# Reading an antibody interface on a Nocardia DUF732 protein

The target is a DUF732 domain-containing protein from Nocardia, possibly a single domain of it. Our binder, an antibody Fv, meets it at a mostly helical site bordered by a loop.

Target sequence: MVSAPSATAVTVSRFISCVTTEAPGTTAHPENSGLGPASQTTCGEFRKLDIEGEKSLMDRILAENPGSKFDGSPNVALGTAKLVCLSKSEADKPVAVAIGMVTE

Starting design: VH: EVQLVESGAEVVKPGASVKMSCKASGYTFTDYEIHWIKQTPGQGLEWIGAIDPFTGSTSYTQKFKVKATLTSDKSSSTAYMQLSSLTSEDSAVYFCARLDPYVILVFLYWGQGTSVTVSS VL: DIVMTQSPASLTVSLGQRATISCRASKSVKVVKFNYLHWYQQRPGQPPKLLIYLASYRASGVPARFNGSGSGTDFTLNIHPVEEEDAATYYCQHSFQDPLTFGSGTKLEIK

All structures and binding effects described here come from a structure prediction model, not from experiments. Numbering is sequential along each chain; binder residues are marked VH or VL, and the rest are the target's. Each mutant is built on, and compared with, the best so far: the working design.

## Mutant 1

Take VH aspartate 31 to glutamine, VL phenylalanine 34 to isoleucine and VL aspartate 98 to valine. Is predicted binding stronger or weaker?

Result: Neither; it is about the same, so the working design stays. In a shifted pose, VH Gln31 gains contact with Ile51, VL Ile34 keeps Leu83 but trades Val84 for Thr80, and VL Val98 grazes Gly72. Gains and losses may cancel.

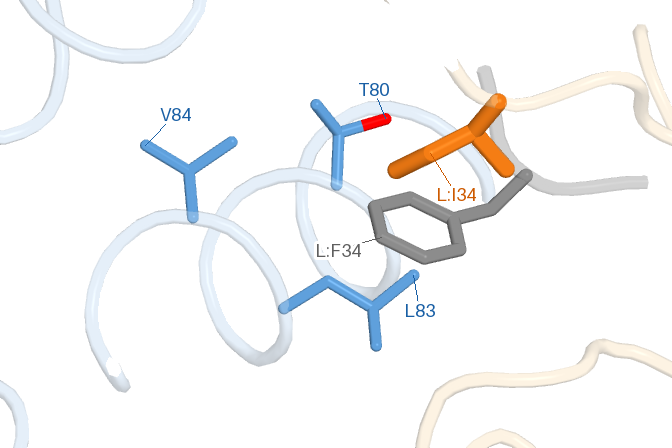
VL phenylalanine 34 to isoleucine near Thr80, Leu83 and Val84, with the old side chain gray, the new orange and target residues blue. In every panel, a dashed line is a polar contact in that particular model; only those that persist from model to model count as bonds in the text.

## Mutant 2

Should we expect VH proline 101 to isoleucine, with VL alanine 55 to glycine, to boost binding?

Result: Yes, a boost is predicted, and both swaps are kept. VH Ile101 rests against Lys55, whereas proline had no stable contact. The pose moves, and VH Tyr102 loses Leu78. Isoleucine's reach and freer backbone may help, though VL Gly55 could contribute indirectly.

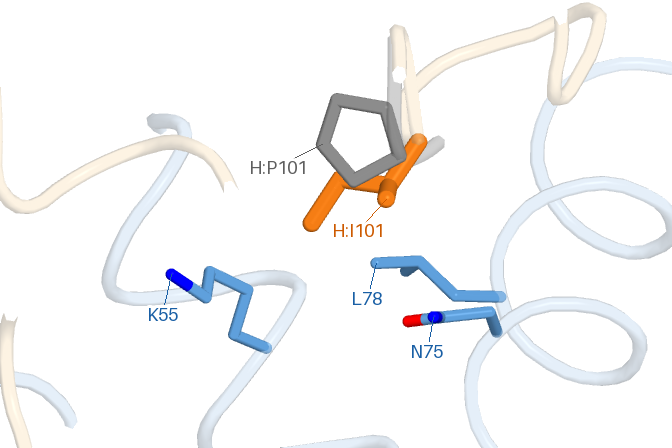
VH proline 101 to isoleucine near Lys55, Asn75 and Leu78, with the old binder overlaid on the new pose.

## Mutant 3

Is a mutant with VH isoleucine 101 to threonine, VH leucine 105 to valine and VL valine 31 to glutamine predicted to outperform the working design?

Result: No, it falls far short and is dropped. Previously, VH Ile101 met Lys55, VH Leu105 met Asn75 and Val76, and VL Val31 met Phe70, Val76 and Thr80. Shorter or more polar side chains may spoil that packing, but there is no reliable pose to inspect.

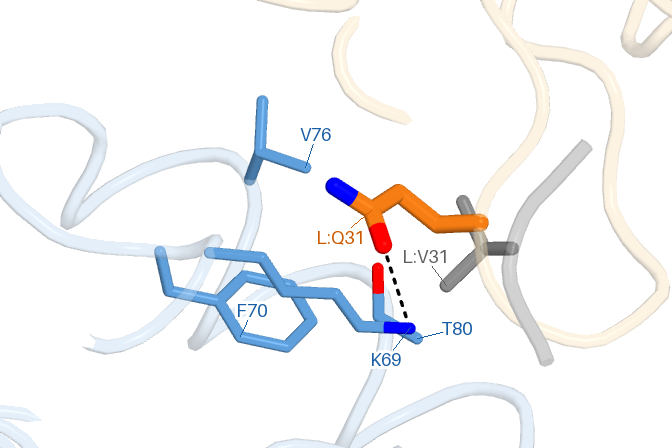
VL valine 31 to glutamine near Phe70, Val76 and Thr80.

## Mutant 4

Do VH isoleucine 104 to glycine and VL lysine 33 to arginine make a stronger predicted binder or a weaker one?

Result: A far stronger one, which becomes the working design. Neither old residue held a contact; now VH Gly104 brushes Leu83 and VL Arg33 brushes Val84. Meanwhile VH Val103 loses Leu83 and VL Val32 loses Thr80. These contacts do not explain the gain; perhaps glycine relaxes the loop.

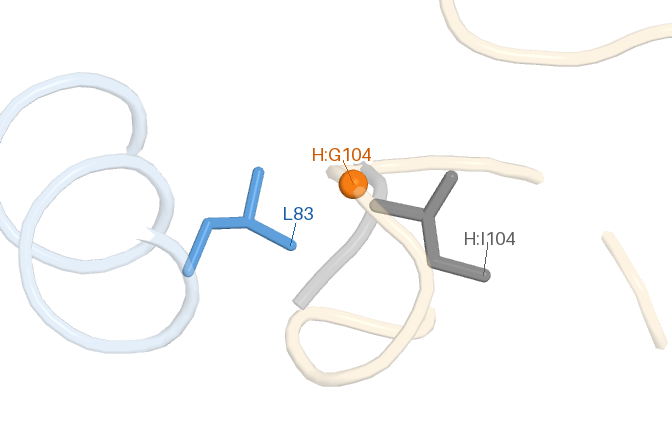
VH isoleucine 104 to glycine beside Leu83.

## Mutant 5

Should we expect tighter binding from VH phenylalanine 54 to tryptophan and VL phenylalanine 96 to methionine?

Result: No, expect little change; neither swap is kept. The larger ring of VH Trp54 lies against Glu52, as the old one did. In the shifted pose, VL Met96 turns glancing contacts into packing with Val76 and a backbone hydrogen bond to Ser73, without evident net benefit.

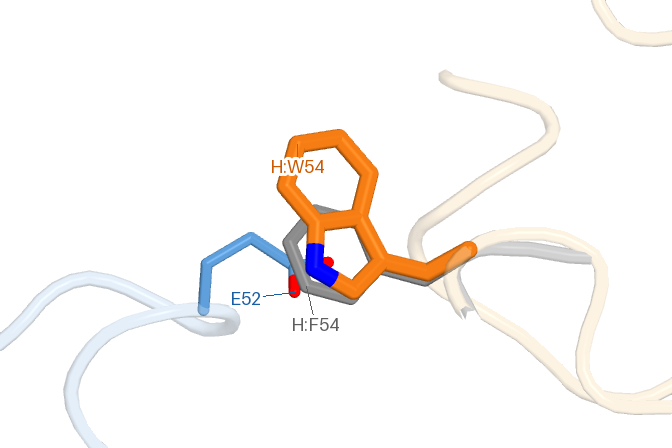
VH phenylalanine 54 to tryptophan beside Glu52, with the old binder overlaid on the new pose.

## Mutant 6

Now consider VH tyrosine 102 to glutamate, VL phenylalanine 34 to leucine and VL leucine 54 to tyrosine. Is this mutant predicted to beat the working design?

Result: No, it does far worse and is discarded. The pose shifts: VH Glu102 loses tyrosine's packing with Ile51 and Lys82, VL Leu34 loses Val84, and VL Tyr54 leaves Leu83. Lost nonpolar contact on both chains is a plausible cause.

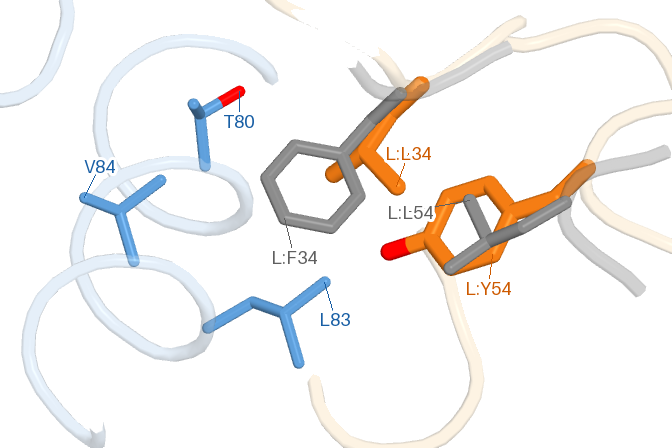
VL phenylalanine 34 to leucine and VL leucine 54 to tyrosine near Thr80, Leu83 and Val84.

## Mutant 7

Which way does predicted binding move with VH isoleucine 101 to proline, VH glycine 104 to threonine and VL arginine 33 to lysine?

Result: It becomes much weaker, so the working design stands. In an altered pose, VH Pro101 gives up isoleucine's current partner, Leu78, and only skims Asn75 and Gly79. The light touches on Leu83 and Val84 vanish too. Both VH swaps may restrict the loop's shape.

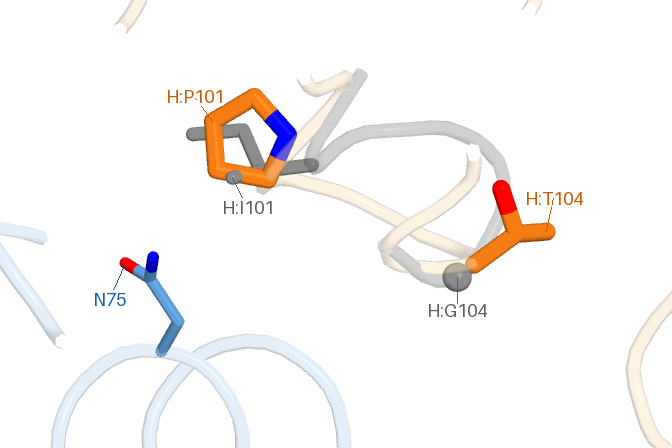
VH isoleucine 101 to proline and VH glycine 104 to threonine near Asn75, with the old binder overlaid on the new pose.

## Mutant 8

Is a boost likely from VH tyrosine 32 to aspartate, VH glutamate 33 to valine and VH isoleucine 101 to threonine?

Result: No, expect a steep decline; none is kept. The side chain of VH Val33 cannot make glutamate's hydrogen bond to Asn75, VH Thr101 loses Leu78, and VH Asp32 loses a faint touch on Lys55. The pose shifts, and both polar and nonpolar losses may matter.

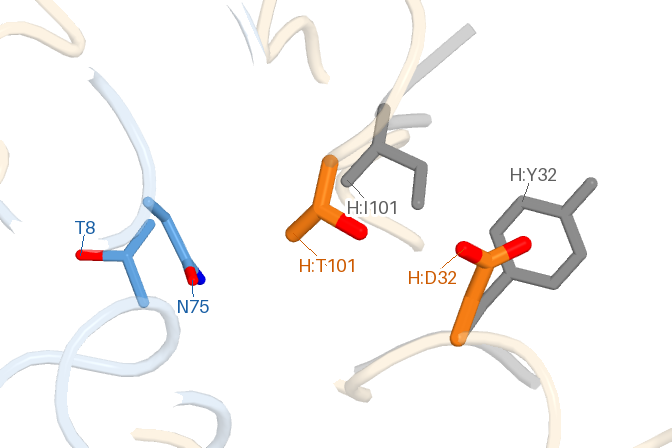
VH isoleucine 101 to threonine and VH tyrosine 32 to aspartate near Thr8 and Asn75, with the old binder overlaid on the new pose.

## Mutant 9

Can we say that VH isoleucine 101 to proline, with VH leucine 105 to glycine, improves modelled binding?

Result: No, it is far worse, and the pair is dropped. The mutant cannot be placed with confidence. The old side chains covered Leu78, Asn75 and Val76, so the loop plausibly loses its hold on that helix.

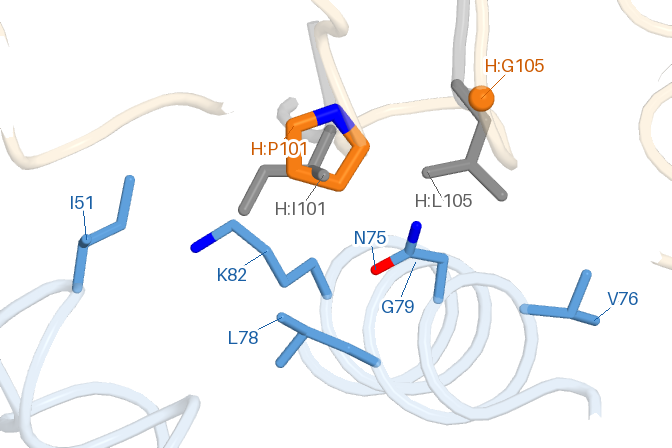
VH isoleucine 101 to proline and VH leucine 105 to glycine, overlaid on the earlier pose near Asn75, Val76 and Leu78.

## Mutant 10

Stronger or weaker: what is predicted for VH glutamate 33 to glutamine, VH phenylalanine 54 to glycine and VL phenylalanine 96 to valine?

Result: Stronger, and all three carry forward. VH Gln33 keeps the hydrogen bond to Asn75 without the charge, VH Gly54 gives up Glu52, and VL Val96 just reaches Val76. As the pose shifts, VH Thr30 gains a backbone hydrogen bond to Lys55 and VL Val32 regains Thr80. Shedding two rings may allow this resettling.

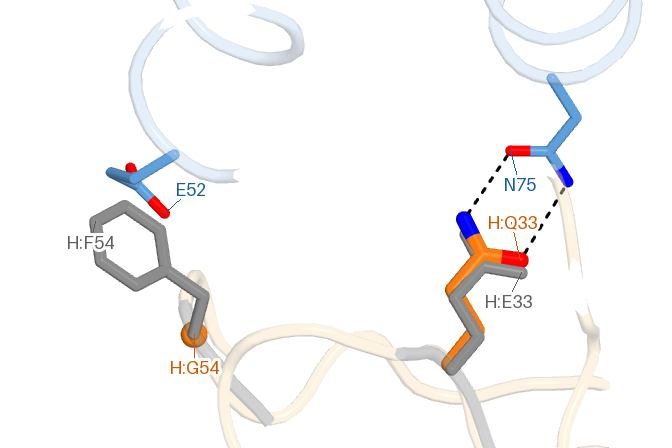
VH phenylalanine 54 to glycine and VH glutamate 33 to glutamine near Glu52 and Asn75.

## Mutant 11

Should we expect a gain from VH valine 106 to isoleucine, VH leucine 108 to aspartate and VL valine 32 to leucine?

Result: Yes, a gain is predicted, giving a new working design. Neither VH position holds a target contact, and VL Leu32 keeps Ile99 but loses Thr80. Elsewhere, VH Ile101 picks up Asn75, VL Phe34 picks up Thr80, and VH Tyr102 exchanges a hydrogen bond to Glu54 for packing with Leu78. Other contacts fade, leaving no clear single cause.

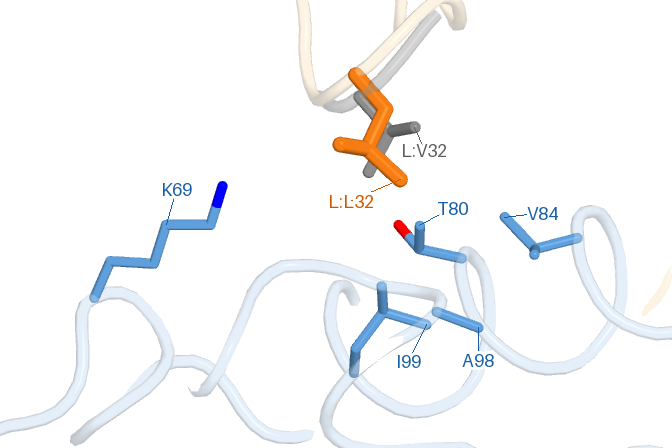
VL valine 32 to leucine near Thr80, Val84 and Ile99.

## Mutant 12

Is VH tyrosine 102 to arginine, with VL leucine 54 to lysine, predicted to outperform the working design?

Result: No, it underperforms and is set aside. Tyrosine spanned Ile51, Leu78 and Lys82; VH Arg102 keeps only Lys82, bringing two positive charges together. VL Lys54 loosens the contact with Leu83. Repulsion and poorer packing probably both contribute.

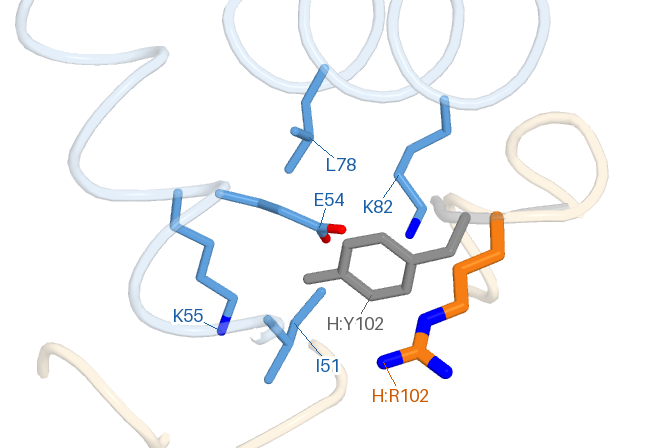
VH tyrosine 102 to arginine near Ile51, Leu78 and Lys82.

## Mutant 13

Do VH tyrosine 102 to leucine, VL leucine 32 to alanine and VL serine 95 to glycine strengthen or weaken computed binding?

Result: They weaken it greatly and are not kept. In a shifted pose, VH Leu102 meets Val12 and Lys82 but misses Ile51 and Leu78. VL Ala32 scarcely reaches Ile99, while VL Gly95 grazes Val76 as serine did. This suggests that size and shape matter alongside hydrophobicity.

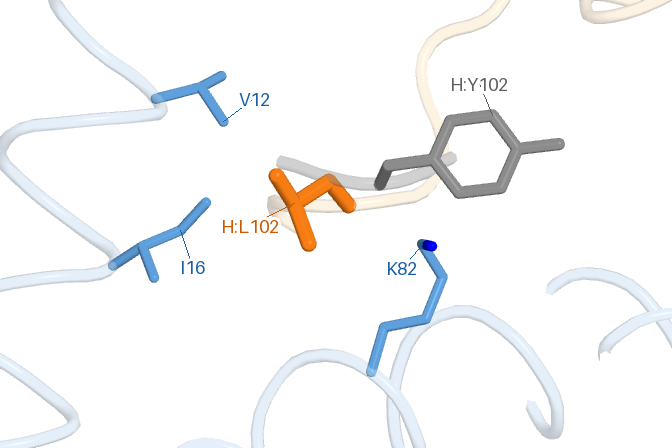
VH tyrosine 102 to leucine near Val12, Ile16 and Lys82, with the old binder overlaid on the new pose.

## Mutant 14

Would you expect VH aspartate 31 to tyrosine and VH leucine 105 to arginine to boost binding?

Result: No, expect a large decline; the working design stays. No dependable pose emerges. VH Asp31 lay against Ile51, and VH Leu105 against Asn75, Val76 and Gly79, an uncharged patch that may accommodate a long, charged arginine poorly.

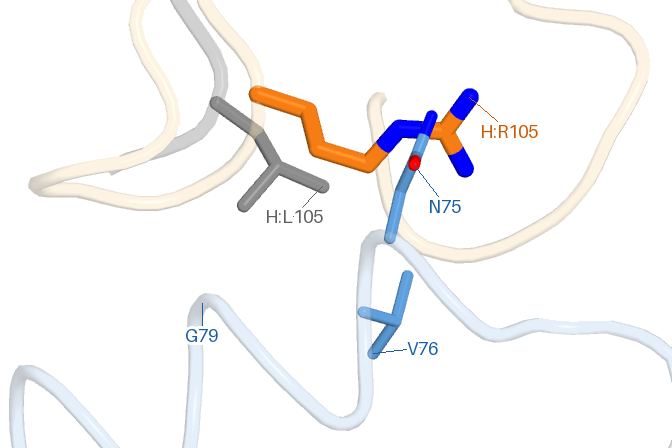
VH leucine 105 to arginine, overlaid on the earlier pose near Asn75, Val76 and Gly79.

## Mutant 15

Is it fair to say that VH tyrosine 32 to phenylalanine, with VH glycine 104 to glutamate, improves predicted binding?

Result: No, it is much poorer, and neither swap is retained. Their faint contacts with Ile51 and Leu83 disappear as the pose moves. VH Tyr102 also loses Leu78 and VH Leu105 loses Gly79, hinting that glycine helps position its neighbors.

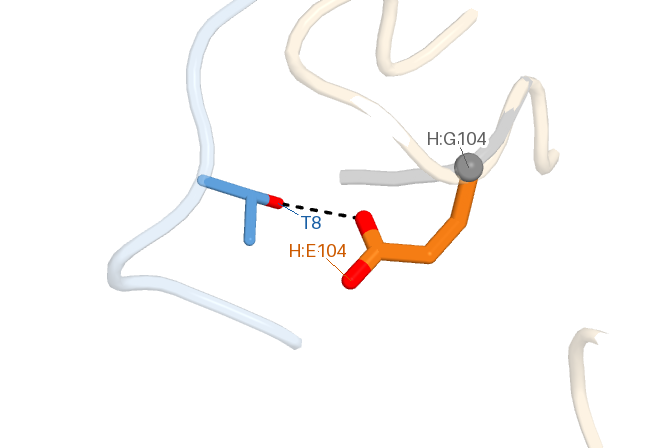
VH glycine 104 to glutamate with Thr8 shown, and the old binder overlaid on the new pose.

## What this target wants

The best design overall is mutant 11, which includes the swaps of mutants 2, 4 and 10 and is predicted to bind far better than the start.

Final design: VH: EVQLVESGAEVVKPGASVKMSCKASGYTFTDYQIHWIKQTPGQGLEWIGAIDPGTGSTSYTQKFKVKATLTSDKSSSTAYMQLSSLTSEDSAVYFCARLDIYVGLIFDYWGQGTSVTVSS VL: DIVMTQSPASLTVSLGQRATISCRASKSVKVLRFNYLHWYQQRPGQPPKLLIYLGSYRASGVPARFNGSGSGTDFTLNIHPVEEEDAATYYCQHSVQDPLTFGSGTKLEIK

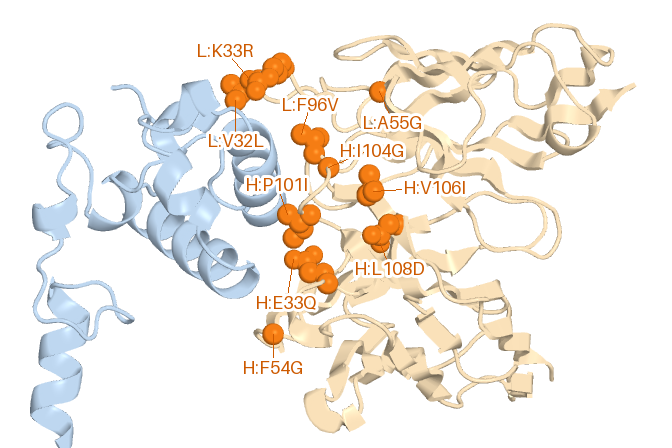
The final complex, with the target pale blue, the binder pale orange and side chains that differ from the start as orange spheres.

Because swaps always come in groups, individual preferences are inferences. The predictions favor a VH loop with nonpolar Ile101 and Leu105 against the helix from Asn75 to Gly79, aromatic Tyr102 across Ile51, Leu78 and Lys82, and flexible glycine at VH position 104.

They also favor hydrophobic cover from VL: VL Val31 on Phe70 and Val76, VL Leu32 on Ile99, and VL Phe34 and VL Leu54 around Leu83. Hydrogen bonds join VH Gln33 to Asn75, VL Tyr36 to Thr80 and the VH Thr30 backbone to Lys55, which also forms a salt bridge with VH Asp52.

The predictions disfavor mutants that put proline or threonine at VH 101, remove the ring at VH 102, add a side chain at VH 104, or shorten or charge VH 105.